# Side-chain substitutions in a minibinder against a *Sphingobium* UrcA family protein

A surface rich in arginine and lysine poses a problem of compensation: a partner that covers these charged groups must replace some of their interactions with water. The site studied here, on a UrcA family protein from *Sphingobium*, combined such residues with an aspartate, a tyrosine and a methionine, so a binder faced positive, negative and nonpolar groups together.

Target sequence: MLKTSLTGVALAALLLPIAATARTSNGDVLVTGEYRGETRSMTVALRDLDLRQDRAVNRAESRIRYAVKQVCDINSARELYEQRDYKACYDPAMDSAQNDLDQRISIARAT

Starting sequence of the 65-residue minibinder: QPPGLEIPERYFPVLDRFHDLLNETPEADKRRAARDFIAQYSDDPHLQRILRIMGSDVIGDADQQ

Predicted structure:
């Protein structure tokens, strides 16, 4: 009977794959907006930004603001009623994306 | 992810420089600085369009060029 064959070996071997999966999935923000009943989405890559730094946070916010303008179709907001529809899309989309970014900032600064 | 909805990664250095330019430029000069920056990319109309959208609060409506 091999009593030592069942102890300890499996635990050590399993931990190595977890380390390989720990690579940064880094901080992309999915920006979603509903404009005139249509949902549009855009991914904003943040993986090149170190969110511990205020300058990088400001750059992330700028990229997010651009994405919100795009998913809410700023290019077609020419007439006053289109500007109202644009704003009704923009405000919730920006609020949601900023909340996501704020969580990512908190995580980056806590570790 | 649908192509065409994402910002091409090759543009990020330019977008970051544009953001920094506007943030560092006095308010009275921001519109001119934005126009001059965008004018450098006349060979890339898609990038220029992105930059105009990013700077729309400073430049005004897209028709005010």
């Amino acid at each position: 009977m091999l009593k030592t064959s069942l102890t300890g070996v499996a635990l050590a071997a399993l931990l190595l794959p977890i380390a390989a999966t720990a690579r940064t999935s880094n901080g992309d923000v999915l920006v979603t907006g509903e404009y005139r009943g249509e949902t549009r989405s855009m991914t904003v890559a943040l993986r090149d930004l170190d969110l511990r730094q205020d300058r990088a946070v400001n750059r992330a916010e700028s990229r997010i603001r651009y994405a919100v303008k795009q998913v809410c179709d700023i290019n077609s907001a020419r007439e006053l009623y289109e500007q109202r529809d644009y704003k009704a899309c923009y405000d919730p989309a920006m609020d949601s994306a900023q909340n996501d970014l704020d969580q990512r900032i908190s995580i980056a600064r806590a570790t | 992810q649908p192509p065409g909805l994402e910002i091409p990664e090759r543009y990020f250095p330019v977008l970051d420089r544009f953001h920094d330019l506007l943030n560092e430029t006095p308010e009275a000069d921001k519109r001119r600085a934005a126009r001059d920056f965008i004018a450098q990319y006349s060979d890339d109309p898609h990038l220029q369009r992105i930059l105009r959208i990013m700077g729309s609060d400073v430049i005004g409506d897209a028709d005010q060029q």

All structures and effects on binding described here were computed predictions, not laboratory measurements.

In the starting model, the binder's first helix faced target Arg47, Arg59 and Arg63, its third helix lay against target Tyr66 and Lys69, and its N-terminal loop reached target Met42 and Tyr66. Each design introduced substitutions into the parent sequence, meaning the best binder obtained up to that point, and was compared with it.

## Met54→Lys

Met54→Lys, in the third helix, was disfavored by the calculation. The methionine had rested against target Tyr66, whereas the lysine variant could not be placed reliably on the target. A charged group was plausibly a poor replacement for a nonpolar contact with the ring. The starting sequence remained the parent.

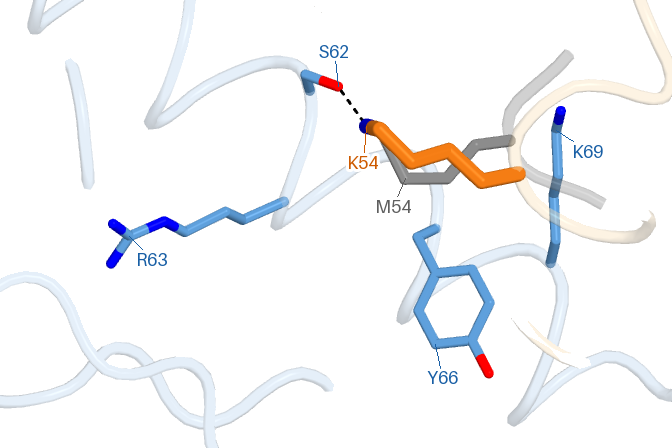
Met54→Lys near target Ser62, Arg63, Tyr66 and Lys69, with the old side chain in gray, the new one in orange and target residues in blue. Dashes in these pictures mark polar contacts in a single prediction; the discussion ignores those that don't recur across predictions.

## His19→Tyr

His19→Tyr, in the first helix, was predicted to destabilize the complex and was discarded. Histidine had fitted against target Asn58, Arg59 and Ser62. The larger phenol may have been difficult to accommodate there, although no dependable model of the variant was available to confirm this.

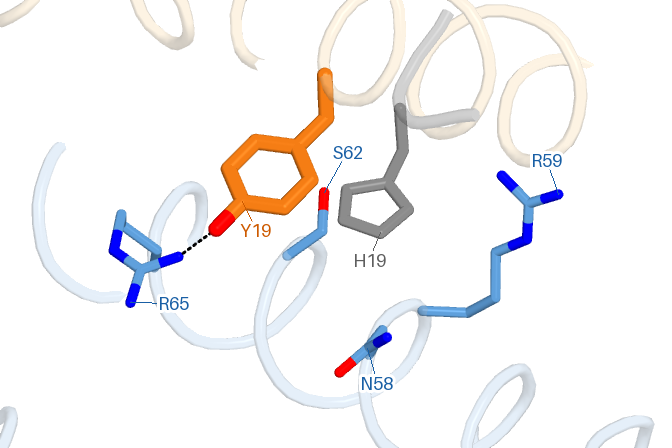
His19→Tyr beside target Asn58, Arg59, Ser62 and Arg65.

## Glu9→Asp

Glu9→Asp was predicted to be tolerated, with no clear gain or loss. Both acids formed a salt bridge from the first helix to target Arg47, so the pairing survived the removal of one methylene group. The parent sequence kept glutamate.

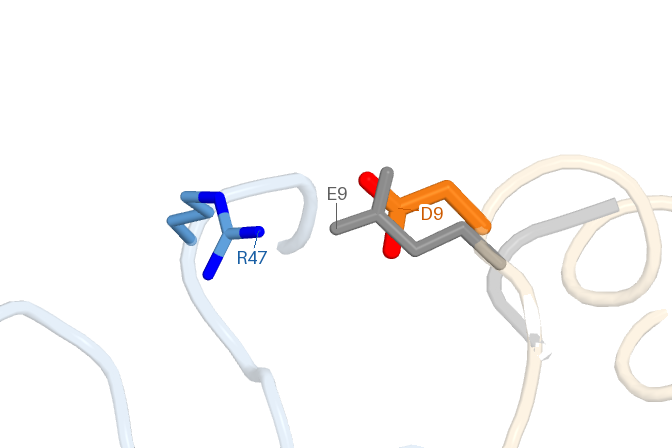
Glu9→Asp beside target Arg47.

## Asp20→Asn

Asp20→Asn was expected to hurt binding and was not retained. This first-helix aspartate had formed a salt bridge with target Arg59, and the variant's binding mode was uncertain. Because the two side chains are similar in size, the lost charge was the likeliest cause.

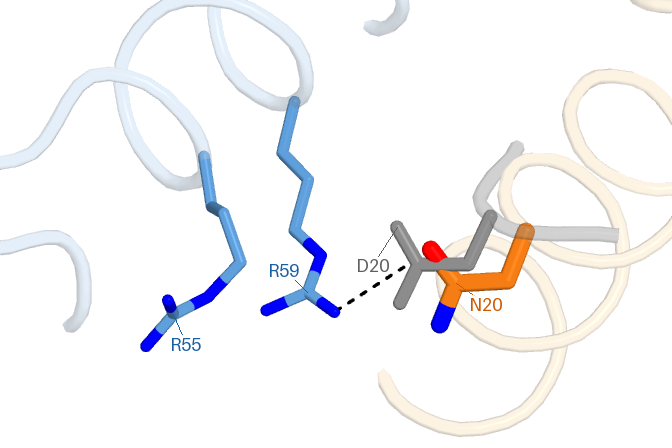
Asp20→Asn with target Arg55 and Arg59.

## Ile7→Leu

With Ile7→Leu, the modelled interface improved. Isoleucine in this loop position had contacted target Met42 and Tyr66; leucine kept the tyrosine contact and exchanged the methionine for target Arg63. Binder Glu9 also came to rest on target Ala45. Moving the side-chain branch away from the backbone presumably gave a better fit, and Leu7 entered the parent sequence.

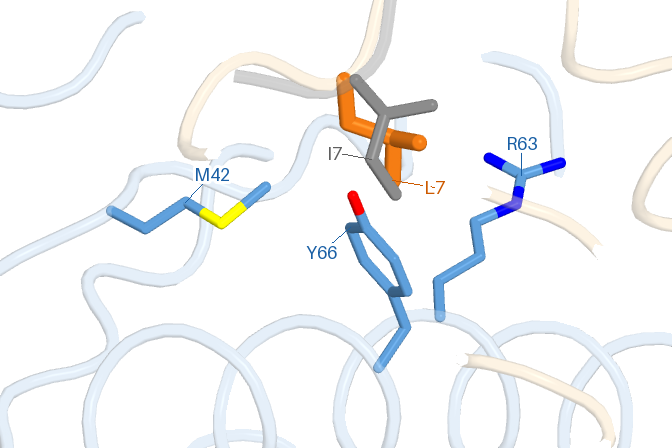
Ile7→Leu among target Met42, Arg63 and Tyr66.

## Gly4→Lys/Met54→Gly

Gly4→Lys/Met54→Gly was predicted to be damaging. In the loop, Gly4 had made no consistent contact, and lysine only grazed target Ser41. Gly54 offered a backbone hydrogen bond to target Lys69 in place of packing against target Tyr66. Binder Glu9 and His19 also lost their packing against target Ala45 and Arg59, respectively. Removing methionine may have been costly, but the substitutions were not separated, and neither was kept.

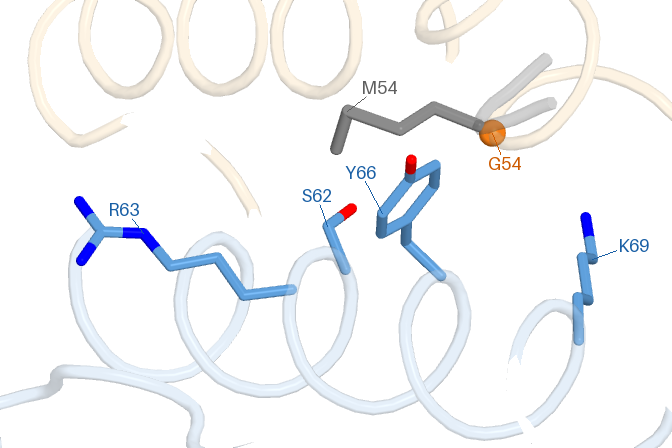
Met54→Gly near target Ser62, Arg63, Tyr66 and Lys69.

## Phe12→Asn

The calculation favored Phe12→Asn, in the first helix. Phenylalanine had lain against target Ala45, Asp48 and Arg63, whereas asparagine touched only the arginine. These contacts did not explain the gain, though a small amide may have suited the charged surroundings better than an aromatic ring. Asn12 was carried forward with Leu7.

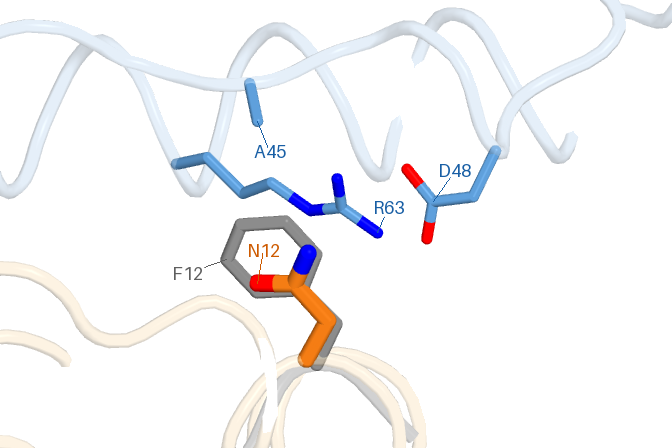
Phe12→Asn with target Ala45, Asp48 and Arg63.

## Glu9→Pro/Asp20→Asn

The modelled interface deteriorated sharply with Glu9→Pro/Asp20→Asn. Proline stayed against target Ala45 but lost the salt bridge to target Arg47. At position 20, salt bridges to target Arg55 and Arg59 gave way to a hydrogen bond with the latter. Backbone hydrogen bonds from binder Gly4 to target Tyr66 and Gln70 also disappeared. Asp20→Asn had already been disfavored alone, but proline's share was unknown. Both were discarded.

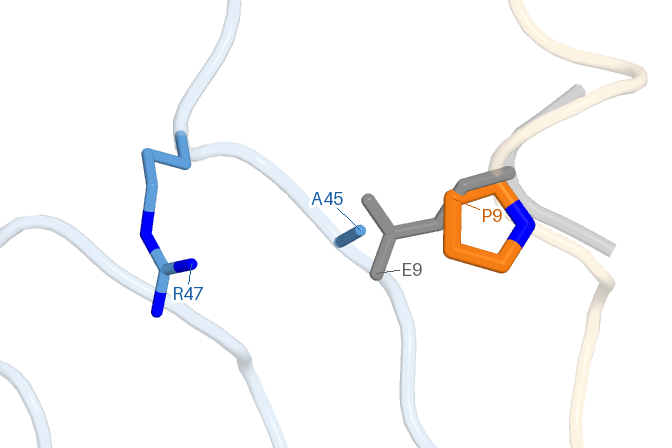
Glu9→Pro beside target Ala45 and Arg47.

## Glu6→Asp/Glu9→Arg

Glu6→Asp/Glu9→Arg left predicted binding essentially unchanged. Loop residue Glu6 had brushed target Met42 and Tyr66, and aspartate brushed only the methionine. Arg9 remained against target Ala45 but placed a like charge beside target Arg47, while binder Gly4 lost its hydrogen bond to target Tyr66. The salt bridge at position 9 thus appeared dispensable, at least in this combination. The parent sequence was retained.

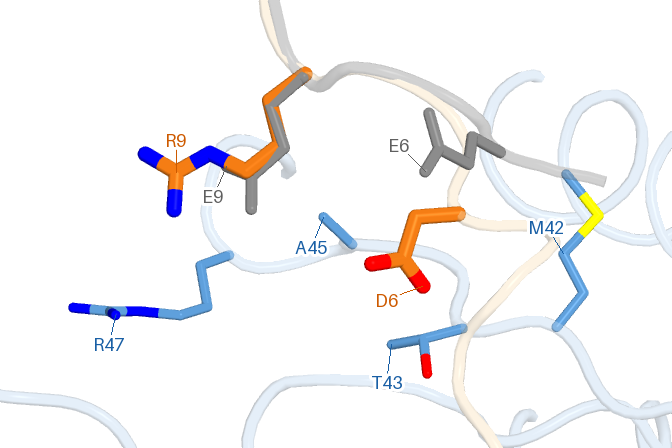
Glu6→Asp/Glu9→Arg near target Met42, Thr43, Ala45 and Arg47.

## Asn12→Val

Asn12→Val was strongly disfavored by the calculation and was rejected. Asparagine had packed against target Arg63, but valine made only glancing contact with it and with target Asp48. Binder Asp16 gained a salt bridge to target Arg59, yet binder Glu9 lost target Ala45 and Arg47, and binder Gly4 lost its bond to target Tyr66. A nonpolar, β-branched residue may have altered how the helix was seated.

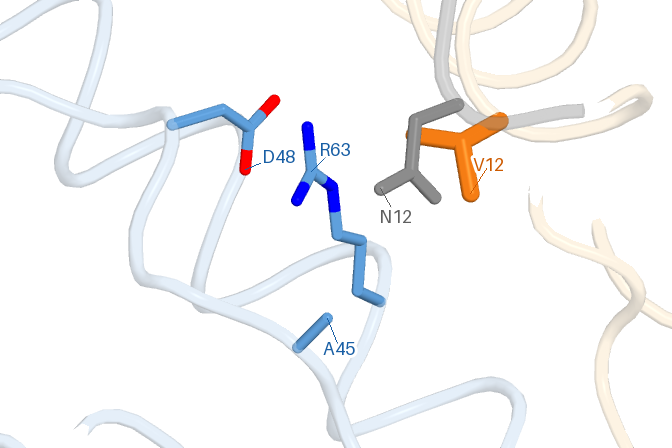
Asn12→Val with target Ala45, Asp48 and Arg63.

## Pro3→Tyr

Pro3→Tyr was predicted to be neutral. Neither residue made a persistent contact from this loop position, which probably explained the indifference to so different a side chain. Proline stayed in the parent sequence.

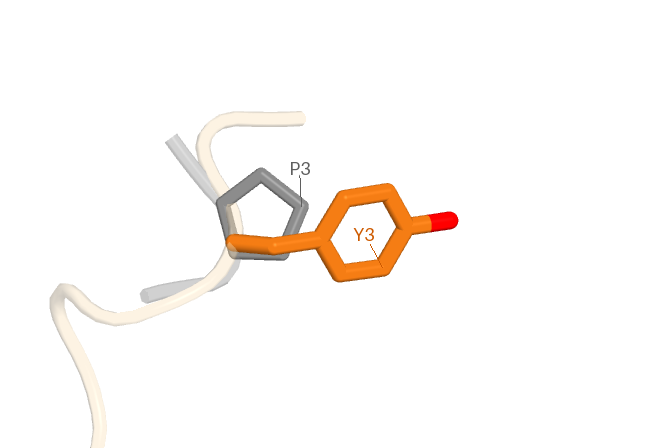
Pro3→Tyr, with no target residue near enough to be drawn.

## Asn12→Gln/Asp16→Lys

Asn12→Gln/Asp16→Lys was expected to hurt binding severely. In the parent's first helix, Asn12 had touched target Arg63, while Asp16 had formed a salt bridge with that arginine, packed against target Arg59 and lain near target Asp48. The variant yielded no trustworthy arrangement of the complex. Repulsion between lysine and the arginines was plausible, but the longer glutamine could also have contributed. Neither was adopted.

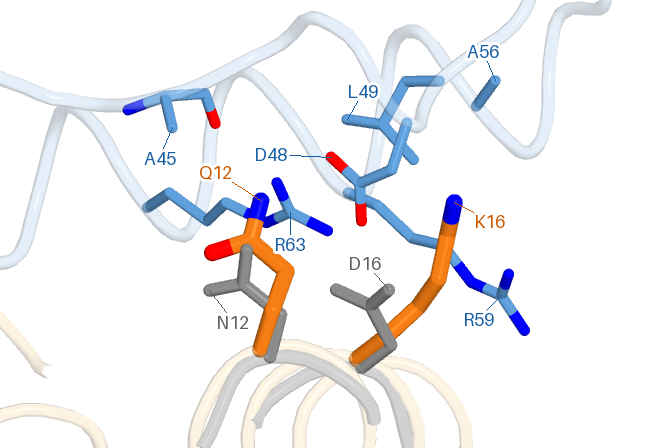
Asn12→Gln/Asp16→Lys superimposed on the parent's pose, near target Ala45, Asp48, Arg59 and Arg63.

## Asp16→Glu

Asp16→Glu was predicted to destabilize the complex markedly. Glutamate kept the aspartate's contacts, including its proximity to target Asp48, and added a salt bridge to target Arg59. Binder Leu7 gained contact with target Arg63, while binder Asn12 left that arginine and hydrogen-bonded to target Asp48. The contacts did not account for the loss, although the longer acid may have fitted poorly. The substitution was not kept.

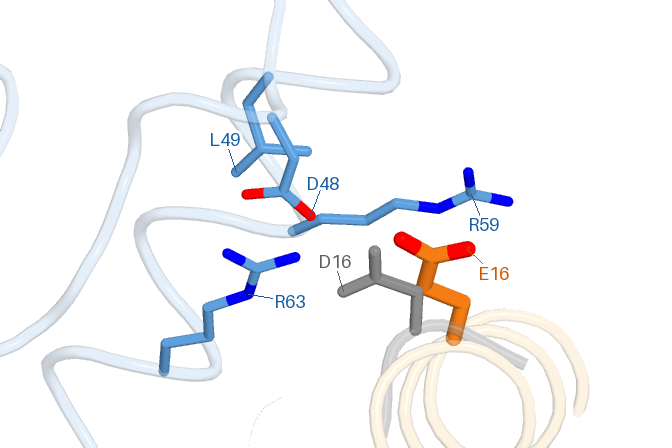
Asp16→Glu among target Asp48, Leu49, Arg59 and Arg63.

## Glu9→Leu

Glu9→Leu was predicted to be highly damaging and was discarded. Glutamate had contacted target Ala45 and paired with target Arg47; with leucine, the binder's placement was unresolved. Since arginine had been tolerated here alongside Glu6→Asp, the missing salt bridge seemed an insufficient explanation. A preference for polar side chains fitted the variants better.

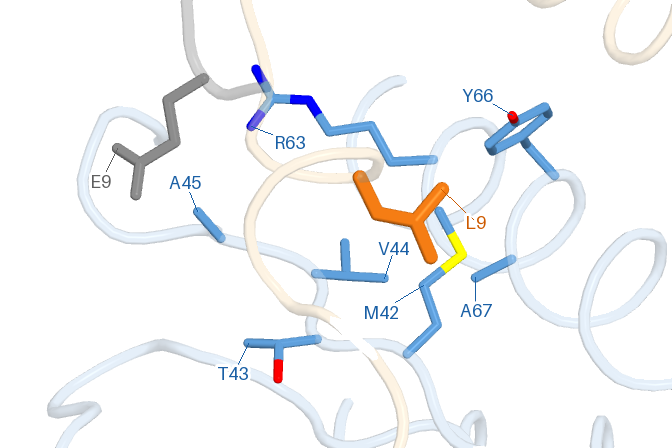
Glu9→Leu superimposed on the parent's pose, near target Met42, Ala45, Arg63 and Tyr66.

## Asp16→Asn/Asn23→Asp

Asp16→Asn/Asn23→Asp was predicted to be advantageous. Asp16 had paired with target Arg63 while lying close to the like charge of target Asp48. Asparagine, whose amide both donates and accepts hydrogen bonds, bonded to both. Farther along the first helix, Asn23 had lacked a stable partner, whereas aspartate formed salt bridges with target Arg55 and Arg59.

Binder Leu5, Leu7 and Glu9 gained packing against target Met42, Arg63 and Arg47, respectively. Binder Gly4 lost its backbone bonds to target Tyr66 and Gln70, and binder His19 no longer touched target Asn58. In effect, a negative charge had moved from mixed surroundings to basic ones, although neither substitution could be credited alone. Both entered the parent sequence.

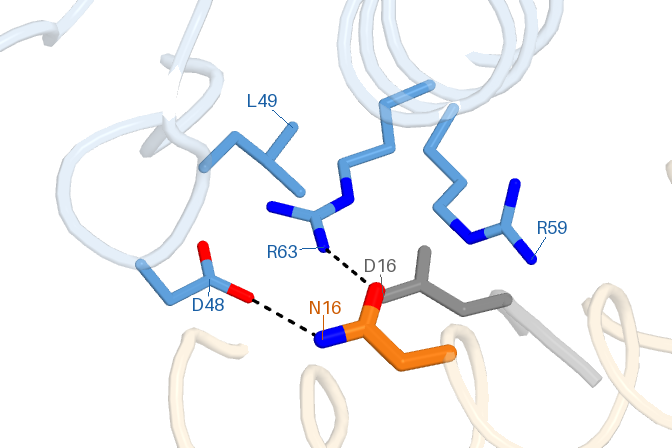
Asp16→Asn among target Asp48, Leu49, Arg59 and Arg63.

## Asn16→Leu

The calculation strongly disfavored Asn16→Leu. Leucine could not reproduce the amide's hydrogen bonds to target Asp48 and Arg63, and no convincing binding geometry emerged. A hydrocarbon between these charges would probably have left them poorly compensated. Asn16 was retained.

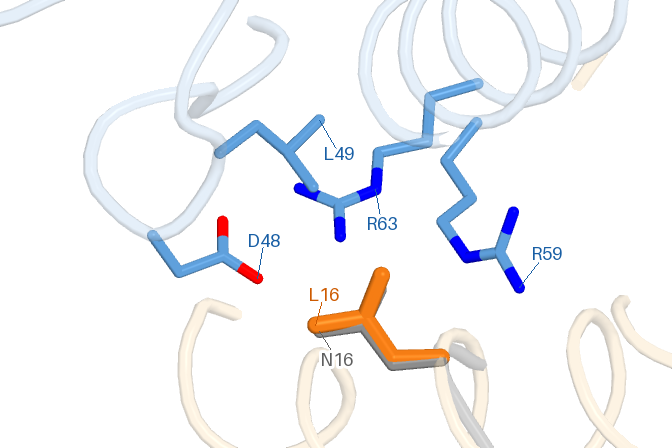
Asn16→Leu superimposed on the parent's pose, with target Asp48, Leu49, Arg59 and Arg63.

## Asn12→Phe

With Asn12→Phe, a return to the starting residue, the modelled interface deteriorated greatly. In this parent, Asn12 had packed against target Asp48 and Arg63 and hydrogen-bonded to the aspartate. Phenylalanine preserved only the packing, and binder Asn16 also lost its bond to target Asp48. Binder Leu5 and Glu9 lost packing against target Arg40 and Arg47, respectively.

New contacts from binder His19 to target Asn58 and from binder Ile53 to target Lys69 evidently did not compensate. The result suggested that polar partners for target Asp48 mattered, and Asn12 was kept.

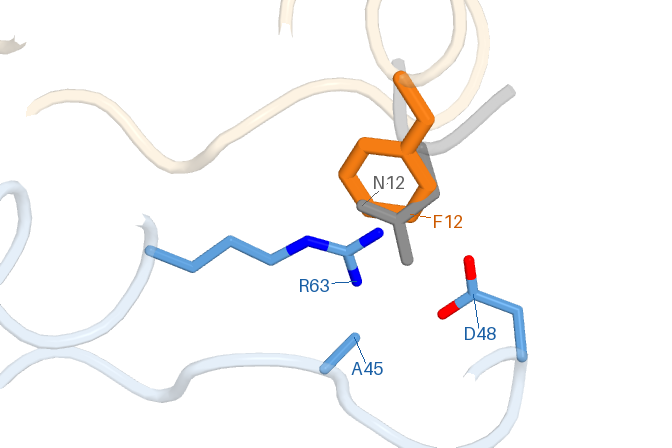
Asn12→Phe with target Ala45, Asp48 and Arg63.

## Ile50→Trp

Ile50→Trp, in the third helix, was expected to hurt binding greatly and was rejected. Isoleucine had sat against target Tyr66, and the variant could not be positioned with confidence. The indole may have been too bulky for that space.

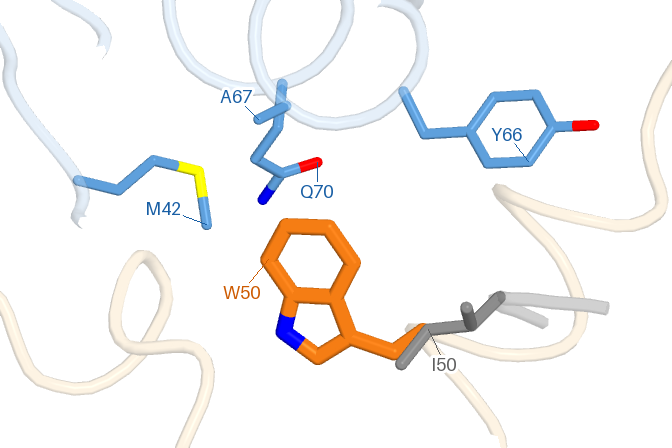
Ile50→Trp near target Met42, Tyr66, Ala67 and Gln70.

## Ile50→Met

Ile50→Met was predicted to destabilize the complex. Both residues packed against target Tyr66, so the contacts offered no explanation. The compact, branched isoleucine may have matched the ring better than flexible methionine did. The parent sequence was unchanged.

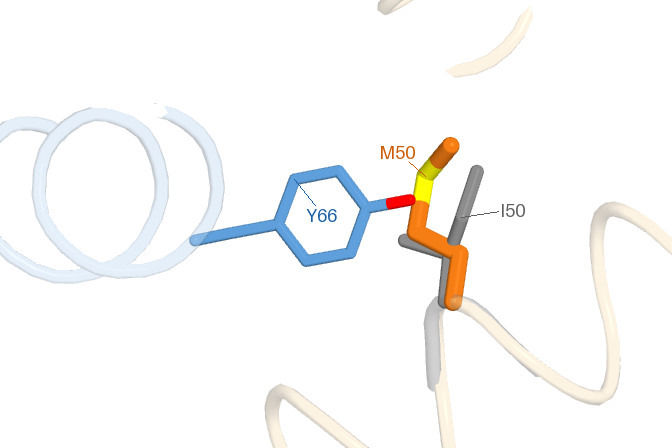
Ile50→Met beside target Tyr66.

## Ile7→Leu/Phe12→Asn/Asp16→Asn/Asn23→Asp

The best design overall carried Ile7→Leu/Phe12→Asn/Asp16→Asn/Asn23→Asp. The calculation strongly favored it over the starting sequence, and its interface was predicted with confidence.

Final sequence: QPPGLELPERYNPVLNRFHDLLDETPEADKRRAARDFIAQYSDDPHLQRILRIMGSDVIGDADQQ

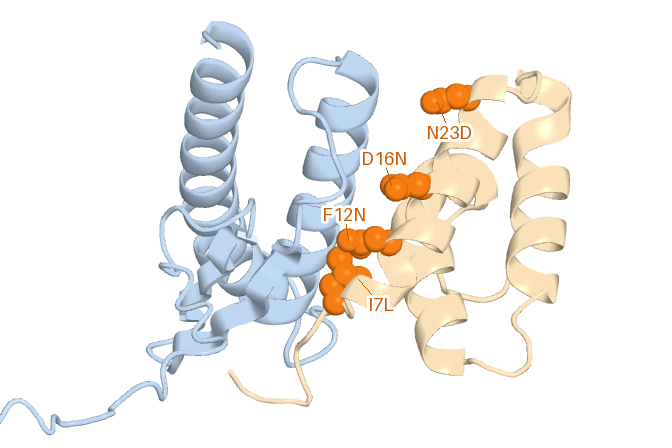
The whole final complex, with the target in pale blue, the binder in pale orange and side chains that differ from the start as orange spheres.

## Predicted preferences of the site

Around target Tyr66, the predictions favored aliphatic side chains of particular shapes, supplied by binder Leu7, Ile50, Ile53 and Met54, with binder Leu5 against nearby target Met42. Leucine was preferred to isoleucine at position 7, whereas tryptophan or methionine at position 50 and lysine at position 54 were disfavored.

Along the binder's first helix, the preferred chemistry followed the local charge. Opposite target Asp48 and Arg63, the best model placed small, neutral amides at positions 12 and 16. Opposite target Arg55 and Arg59, it placed aspartates at positions 20 and 23, although Asp23 was introduced only together with Asn16. Between these regions, histidine was preferred to tyrosine at position 19, against target Ser62. Position 9 appeared to accept either charge, and position 3, which lacked a stable contact, accepted tyrosine.

The predictions argued against the nonpolar residues tried at binder positions 9, 12 and 16, against a longer acid at position 16, and against neutralizing position 20. Overall, they favored close nonpolar packing on the target's tyrosine, hydrogen-bonding amides where its opposite charges met, and carboxylates where its arginines stood together.